# Design review: a nanobody against a Methylobacterium DUF6894 protein

A lone phenylalanine, set in a strand among aliphatic and acidic neighbours, marks the binding site on the DUF6894 domain-containing protein from Methylobacterium sp. R2-1. Every structure and outcome here comes from computation, not from a laboratory measurement.

Target sequence: MPRFFFHLRTPDGFDQDDVGLDLAGVECAYLEAYAAVPAISADLLREKANPYRHTLEIMDASGNLLMELPFSEVLEERRQPSPPDQRRRWHEAQAEMERTACLIADVQAEQAALRATLAETKRLLAEARKATGRT

Starting nanobody: QVQLQESGGGLVQAGGSLRLSCAASGSISSIFYPGWYRQAPGKEREFVAAIRPFRGPKYADSVKGRFTISRDNAKNTVYLQMNSLKPEDTAVYYCAVSLRLSADELYWGQGTQVTVSS

Predicted complex (target, then binder):
């Protein structure tokens, strides 16, 4: 599984994510970042910082910037002043479908990793049998 | 899945110190918001301390200056150093972590008893 990093750009600089998270693809990384913005915004407000001046930057392990997610974009979507509820429901349905696709991809990647481990285990057992001289 | 094992609890006199450890094991990509919570008899579980991915550690007001949270990423372990312990700190202490940056689900340990005698 590829690893993605979620760095926080602030008015005063840049908070690096040293941990990262293994996800099936950039679509999963986007959903993770989108879901994290409200909690991070609450912490920022509690400490009297303005969340609208912050951006999550999604990078791969090589340091390539894959996507930017401004907090203003997420927070404005939640505050839409006069759109029909239908637009909000449409966005929520889209996000749920993408989350389902991410879960399916995660399961498939786990299955592939297990198959690779089993194949390597079978190979090592065969080498051990040759090393013991059994005929 | 993730399994959390707390250790380091026990009986200590007021003014003493204890260090709690929480070791995480299992299929773990990353740990976010590793933290400590406590529950005294007859009370609701309350927040003690956590490490945030940004902006540093966070502490409950009742423990600021006395407790220090830290982590060792290589060991997937989080620590709580508890100094200047008071009888009011008596509780079962629980470790909790998230596997996601969104923190929409926490995984909990079984707890370790801390008892501070007067």
């Amino acid at each position: 599984m590829p690893r993605f990093f979620f760095h926080l750009r602030t008015p005063d600089g840049f908070d690096q994510d040293d941990v990262g998270l293994d996800l099936a693809g950039v679509e999963c990384a986007y959903l993770e970042a989108y879901a994290a913005v409200p909690a991070i915004s609450a912490d920022l407000l509690r400490e009297k910082a303005n969340p609208y001046r912050h951006t999550l930057e999604i990078m791969d392990a090589s340091g390539n910037l894959l996507m930017e997610l401004p907090f203003s974009e997420v927070l404005e979507e939640r505050r839409q002043p006069s759109p029909p509820d239908q637009r909000r429901r449409w966005h929520e349905a889209q996000a749920e479908m993408e989350r389902t696709a991410c879960l399916i991809a995660d399961v498939q990647a786990e299955q592939a990793a297990l198959r690779a481990t089993l194949a390597e285990t079978k190979r090592l057992l065969a080498e051990a049998r040759k090393a013991t001289g059994r005929t | 899945q993730v399994q959390l094992q707390e250790s380091g609890g026990g009986l200590v006199q007021a003014g003493g110190s204890l260090r709690l450890s929480c070791a995480a094991s299992g299929s773990i990509s990353s740990i976010f918001y590793p933290g400590w919570y406590r529950q005294a008899p007859g009370k609701e579980r309350e927040f003690v301390a956590a490490i945030r991915p940004f902006r540093g550690p966070k502490y409950a007001d009742s423990v600021k200056g006395r407790f220090t949270i830290s982590r060792d990423n290589a060991k997937n372990t989080v620590y709580l150093q508890m100094n200047s312990l008071k009888p009011e700190d008596t509780a079962v202490y629980y470790c909790a972590v998230s596997l996601r940056l969104s923190a929409d689900e926490l995984y909990w340990g079984q707890g370790t008893q801390v008892t501070v005698s007067s």

Numbering is sequential along each chain and follows no antibody scheme. Target residues are labelled as such; all others belong to the binder.

At the start, CDR1 lies along target loop residues R3 and V19 to D22. In CDR2, F54 sits among target L8, D15, I40 and L56, while R52, R55 and K58 face target D43 and E47. CDR3 meets target F6 and the helix bearing target E32 and A36.

## Round 1: S30->N

The CDR1 mutation S30->N is predicted to diminish binding sharply, so the starting design remains the running best. Serine hydrogen-bonds to target R3 and the backbone of target G20, and touches target L21. Asparagine keeps the backbone bond but trades the rest for contact with target V19. That exchange may be costly in this setting, though it hardly explains so large a drop.

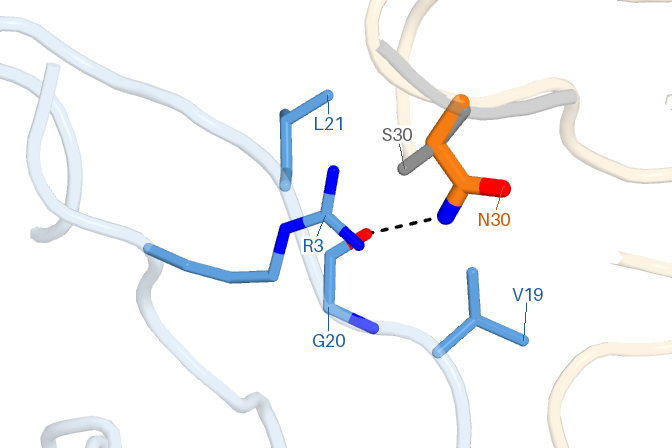
S30->N beside target R3, V19, G20 and L21, with the old side chain gray, the new one orange and target residues blue. The close-ups each come from a single predicted structure, whose polar contacts are dashed; the description keeps to bonds found in a majority of the models.

## Round 2: A103->G

With A103->G in CDR3, the modelled interface improves, and this variant becomes the running best. Neither residue makes a lasting contact with the target, so contacts do not explain the gain. Glycine permits backbone angles that alanine disfavors, which might help the loop settle.

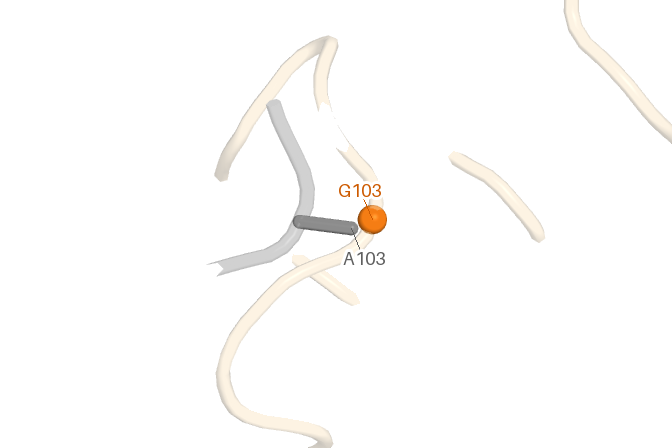
A103->G, with no target residue near enough to be drawn.

## Round 3: S29->H, F54->I and R100->N

Predicted affinity falls steeply when S29->H, F54->I and R100->N alter all three CDRs together, and the set is dropped. The variant cannot be placed reliably on the target. In the running best, S29 bonds to target R3 and D22, F54 fills a largely hydrophobic pocket, and R100 forms a salt bridge with target E32. Disturbing any of these could be responsible.

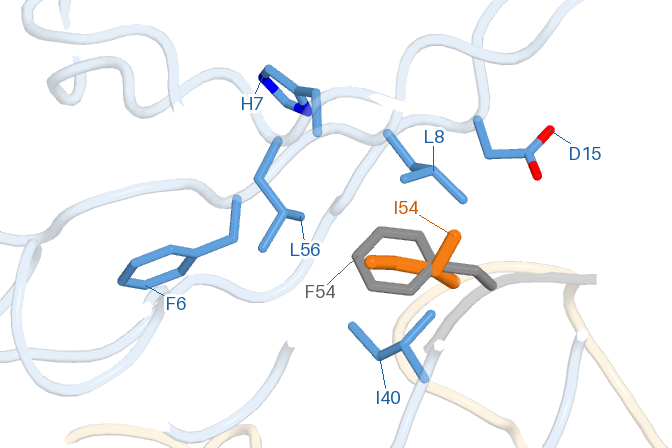
F54->I with target F6, H7, L8, D15, I40 and L56.

## Round 4: F54->D

On its own, F54->D in CDR2 is expected to reduce affinity greatly, leaving the running best unchanged. The phenyl ring contacts target F6, H7, L8, D15, I40 and L56, whereas aspartate reaches only target L8. A short, charged side chain probably leaves the pocket underfilled and sits poorly near target D15. Elsewhere, S30 loses its bond to target R3, and R55 no longer rests against target E47.

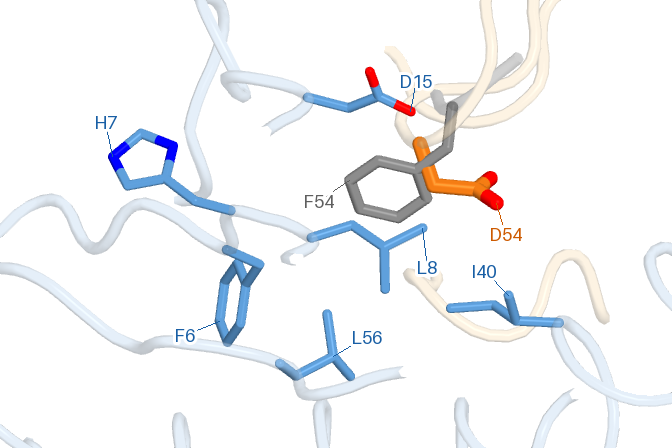
F54->D amid target F6, H7, L8, D15, I40 and L56.

## Round 5: S30->N

S30->N returns, now alongside G103, and is predicted to boost binding. It joins the running best. Asparagine again gives up the bond to target R3, keeps the one to the target G20 backbone and leans on target V19. Framework residue N73 also reaches target V19, while S29 loses its backbone bond to target R3.

The local exchange closely resembles round 1, yet the outcome is opposite. The N73 contact may help, but the safer inference is that this mutation's value depends on the rest of the binder.

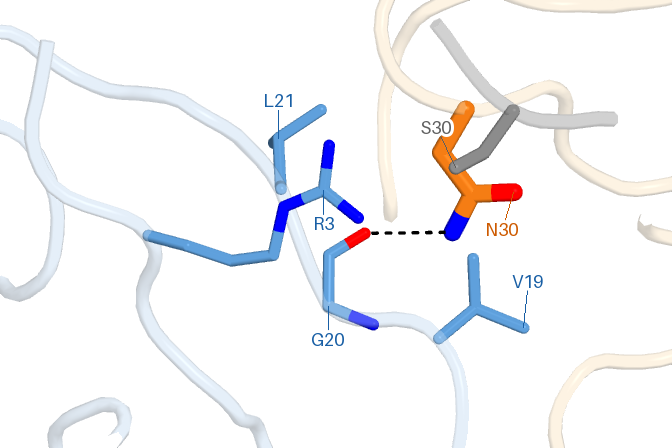
S30->N with target R3, V19, G20 and L21.

## Round 6: S29->K, F32->K and Y33->I

Under the CDR1 mutations S29->K, F32->K and Y33->I, the modelled interface deteriorates, and none is kept. K32 gains a salt bridge with target D17 and still touches target L21. However, K29 loses the serine's hold on target D22, and I33 lacks the tyrosine's glancing contact with target I40. N30 bonds to target R3 but leaves target V19 and G20, and N73 also disengages. The new charge pair apparently cannot offset these losses.

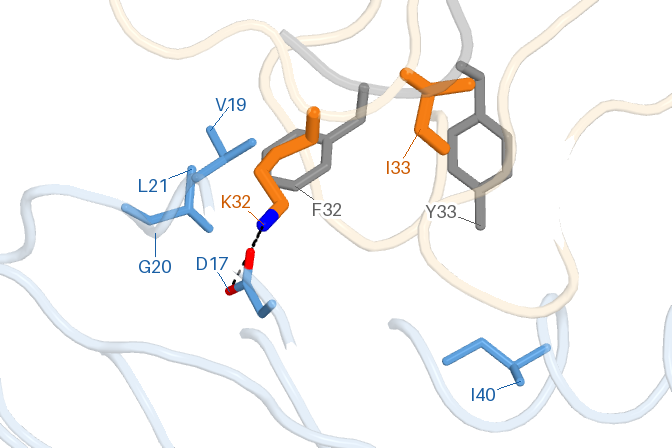
F32->K and Y33->I near target D17, V19, G20, L21 and I40.

## Round 7: S29->R

The single mutation S29->R makes predicted affinity fall sharply and is not carried forward. Serine lies against target D22 and bonds to its backbone; arginine instead pairs with target D106. N30 and N73 both leave target V19, R55 loses its packing against target E47, and R100 ends up near the like-charged target R99. F54 gains contact with target F6, but the wider rearrangement seems to cost more than the new contacts return.

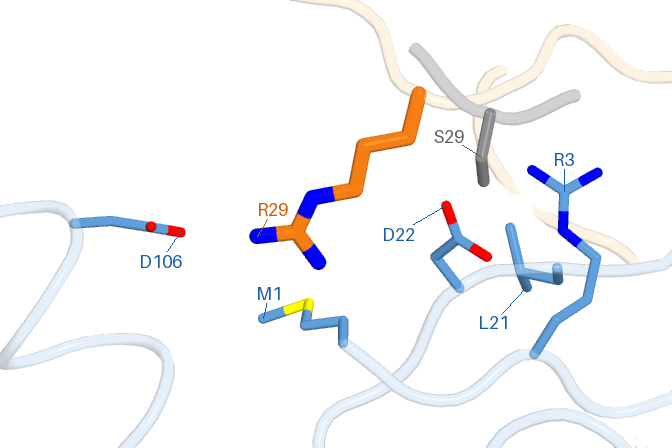
S29->R with target M1, R3, L21, D22 and D106.

## Round 8: I28->T, S29->R and F32->Y

Combining I28->T, S29->R and F32->Y in CDR1 is expected to enhance affinity, and all three enter the running best. Position 28 makes no stable contact before or after. R29 now forms a salt bridge with target D22 and, despite their like charges, lies along target R3, bonding to it through its own backbone.

Where F32 touches only target L21, Y32 also contacts target D17 and V19, with hydrogen bonds to target D17 and the target G20 backbone. N30 moves from target V19 and G20 to target R3, L21 and D22, and N73 leaves target V19. A ring with a hydroxyl plausibly suits this partly greasy, partly polar loop, but this round alone cannot assign the credit.

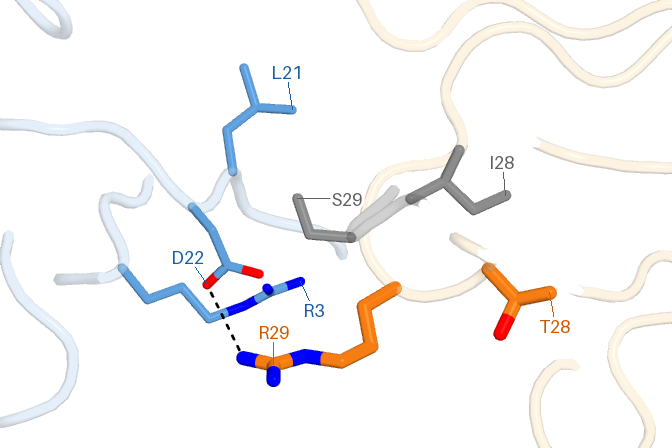
S29->R and I28->T with target R3, L21 and D22.

## Round 9: N30->S, L99->S and L101->V

Together, N30->S in CDR1 and L99->S and L101->V in CDR3 are predicted to diminish binding, so the running best stands. S30 keeps target R3 and L21 but bonds to the backbone of target G20 in place of target D22. Position 99 only grazes target L21 either way, and V101 retains the leucine's partners. R29 loses its packing against target R3, as does F54 against target D17. These small shifts point to no single cause.

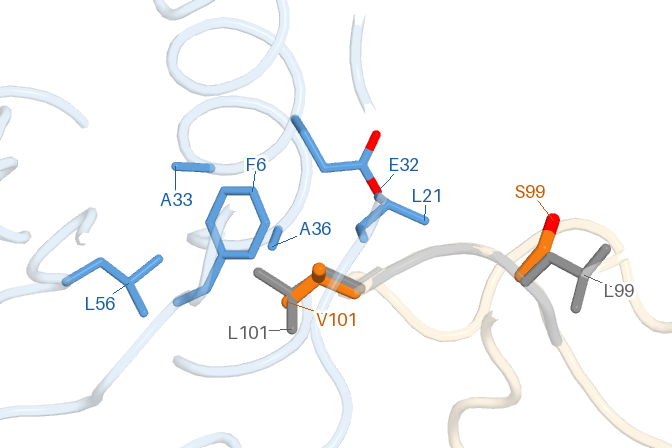
L101->V and L99->S with target F6, L21, E32, A33, A36 and L56.

## Round 10: Y32->S

Predicted affinity falls with Y32->S, and tyrosine stays. Serine has a hydroxyl too, but is probably too short to deliver it: the bonds to target D17 and G20 vanish, leaving only a faint touch on target L21. Nearby, R29 and N30 both loosen their hold on target R3, suggesting that the ring also helps position CDR1.

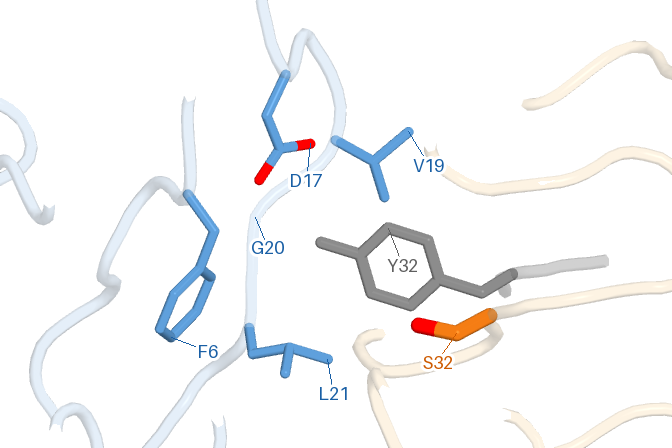
Y32->S beside target F6, D17, V19, G20 and L21.

## Round 11: L101->A

After L101->A in CDR3, the modelled interface deteriorates badly, and the mutation is discarded. Leucine nestles against target F6, E32 and A36 while its backbone bonds to target E32. Alanine keeps only target A36, and the binder shifts: R29 leaves target R3, while Y32 and F54 pick up new partners. Hydrophobic bulk here likely anchors the binder's orientation.

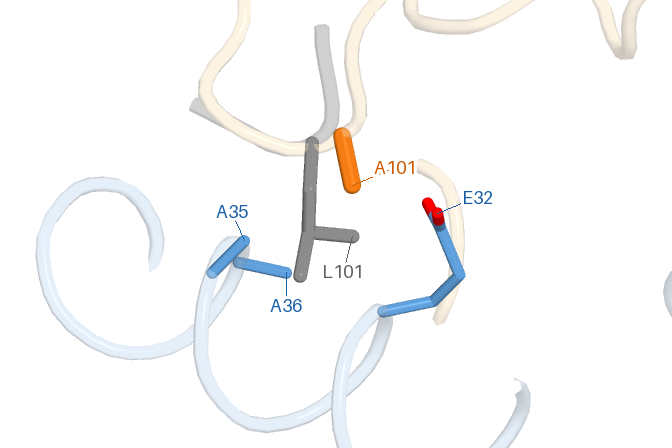
L101->A with target E32, A35 and A36, the old binder overlaid on the new pose.

## Round 12: Y32->F

The reversion Y32->F is expected to reduce affinity, so the running best keeps tyrosine. Phenylalanine still covers target V19 and L21, but loses target D17 and the bond to the target G20 backbone. F54 also slips away from target D17. Because only the hydroxyl is removed, this comparison supports a contribution from F32->Y to the gain in round 8.

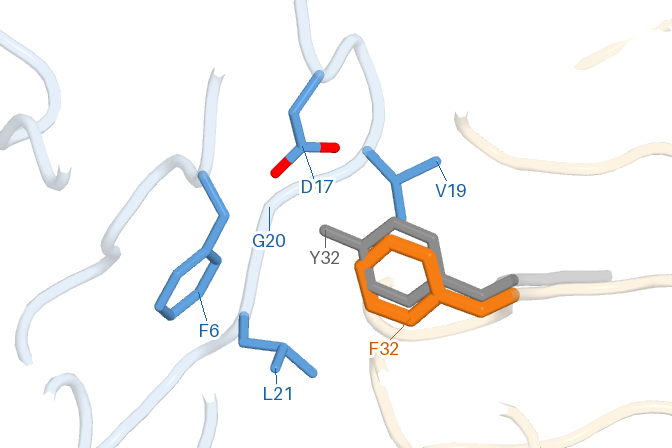
Y32->F with target F6, D17, V19, G20 and L21.

## Round 13: R55->N

R55->N in CDR2 leaves predicted affinity essentially level, and the running best is retained. Arginine lies across target L44 and E47 and forms a salt bridge with the latter; asparagine merely touches target E47. The bridge from K58 to target D43 disappears as well. These charge pairs seem to add little, perhaps because water competes for them.

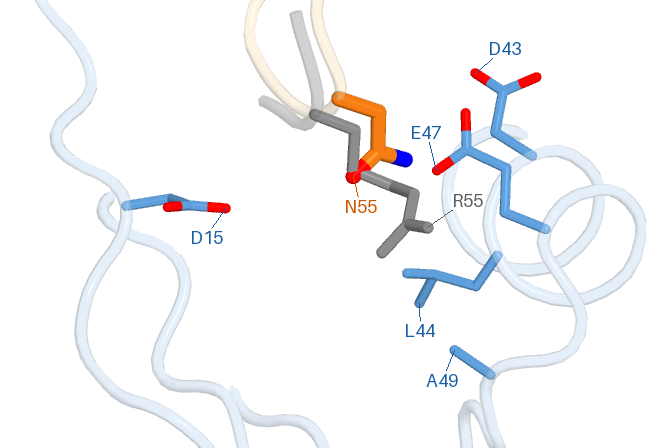
R55->N near target D15, D43, L44, E47 and A49.

## Round 14: N30->V, Y32->F and R100->M

N30->V, Y32->F and R100->M are jointly predicted to diminish binding severely and are set aside. No dependable pose emerges. The mutations remove polar groups from N30 near target R3, Y32 near target D17 and R100 near target E32. Y32->F alone costs less, which suggests that at least one of the other mutations adds to the damage.

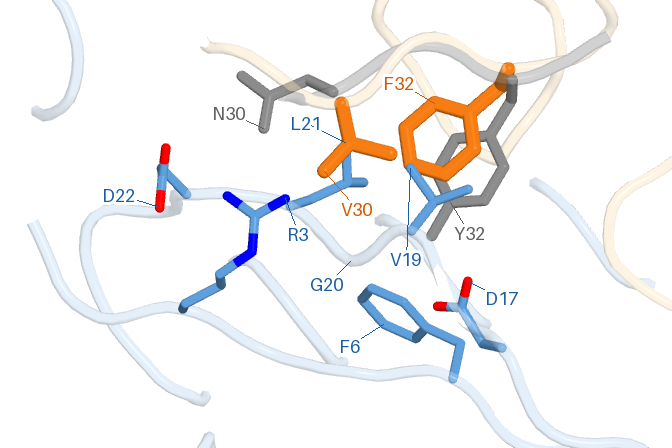
Y32->F and N30->V, overlaid on the earlier design's pose, with target R3, F6, D17 and V19 to D22.

## Round 15: R29->E, L101->I and S102->D

With R29->E, L101->I and S102->D, predicted affinity falls far below that of the running best, which stays in place. The variant's position on the target is uncertain. Beforehand, R29 pairs with target D22, L101 contacts target F6, E32 and A36, and S102 touches target A36. New carboxylates could be repelled by this acidic surface, and isoleucine's branching might fit poorly, but the effects cannot be separated.

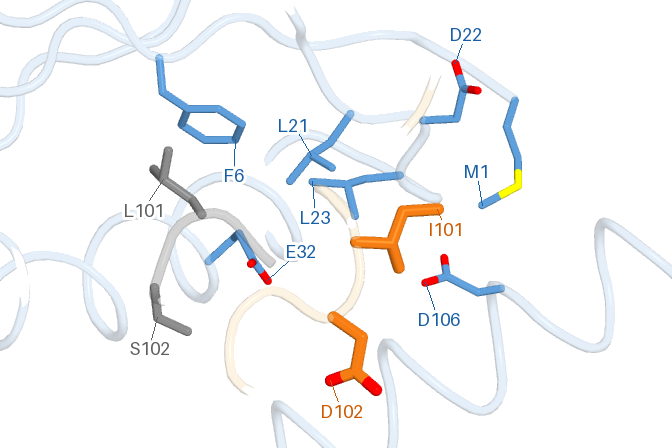
L101->I and S102->D, overlaid on the earlier design's pose, with target M1, F6, L21, D22, L23, E32 and D106.

## Round 16: R29->S

The reversion R29->S is expected to leave affinity about the same, and arginine remains in the running best. Serine keeps the backbone bond to target R3 but gives up the packing against it and the salt bridge with target D22. N30 also loses its bond to the target D22 backbone. Relief of the repulsion between the arginines may balance these losses.

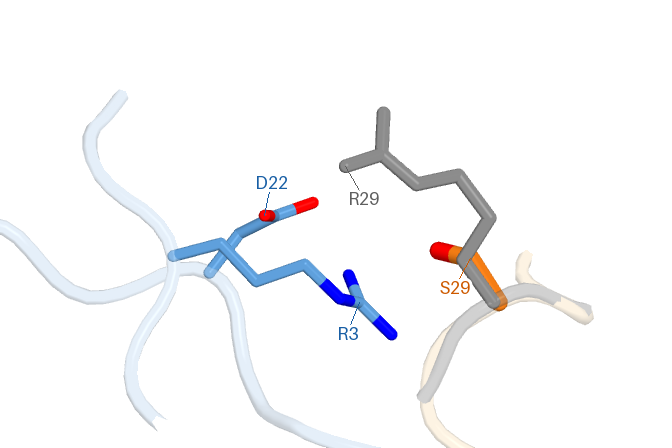
R29->S beside target R3 and D22.

## Round 17: I31->F, Y32->F and F54->V

When I31->F, Y32->F and F54->V are combined, the modelled interface deteriorates greatly, and none is adopted. Position 31 only brushes target V19 in either form. F32 retains just target L21, and V54 keeps target L8 and D17 while losing target H7, D15, I40 and L56. R29 also leaves target R3 as N30 slides toward target V19 and G20. An underfilled pocket plausibly compounds the missing hydroxyl, although F54->V is not tested alone.

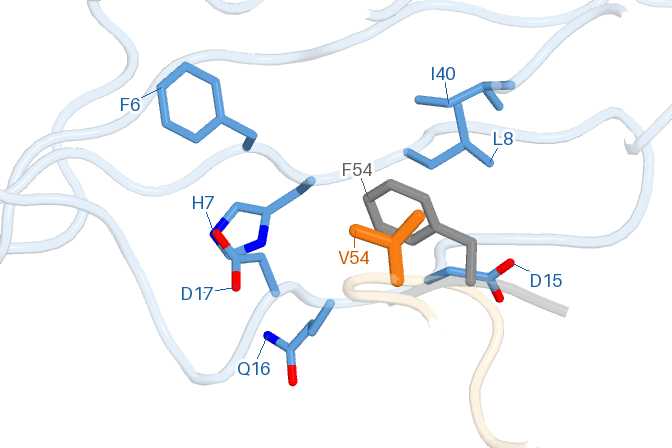
F54->V with target F6, H7, L8, D15, Q16, D17 and I40.

## The final design

The overall best is the round 8 design, carrying I28->T, S29->R, S30->N, F32->Y and A103->G. Its interface is modelled with confidence, and its predicted binding is far better than that of the start.

Final nanobody: QVQLQESGGGLVQAGGSLRLSCAASGSTRNIYYPGWYRQAPGKEREFVAAIRPFRGPKYADSVKGRFTISRDNAKNTVYLQMNSLKPEDTAVYYCAVSLRLSGDELYWGQGTQVTVSS

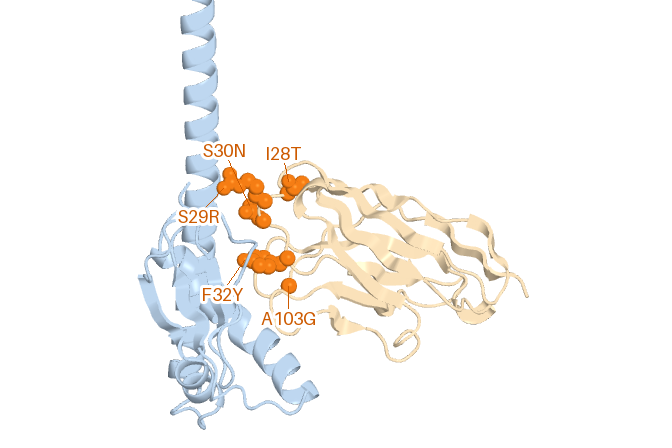
The final complex, with the target pale blue, the binder pale orange and side chains that differ from the start as orange spheres.

## What this target wants from a binder

The predictions favor hydrophobic anchors bordered by hydrogen bonds. Position 54 does best with phenylalanine in the pocket around target L8, I40 and L56. Position 101 favors leucine against target F6, E32 and A36; valine and isoleucine appear only in losing combinations, so their own effects are unknown. Position 32 favors tyrosine, with a ring for target V19 and L21 and a hydroxyl for target D17 and G20.

Glycine is preferred at 103, and asparagine at 30 helps only with that glycine present. R100 complements target E32 but is never mutated alone. Salt bridges from positions 29 and 55 look dispensable, and arginine at 29 can be harmful with different CDR1 neighbours.

The predictions argue against shrinking the anchors, removing the hydroxyl at 32 or placing an acid at 54. More tentatively, they discourage adding negative charge near target D22 and E32.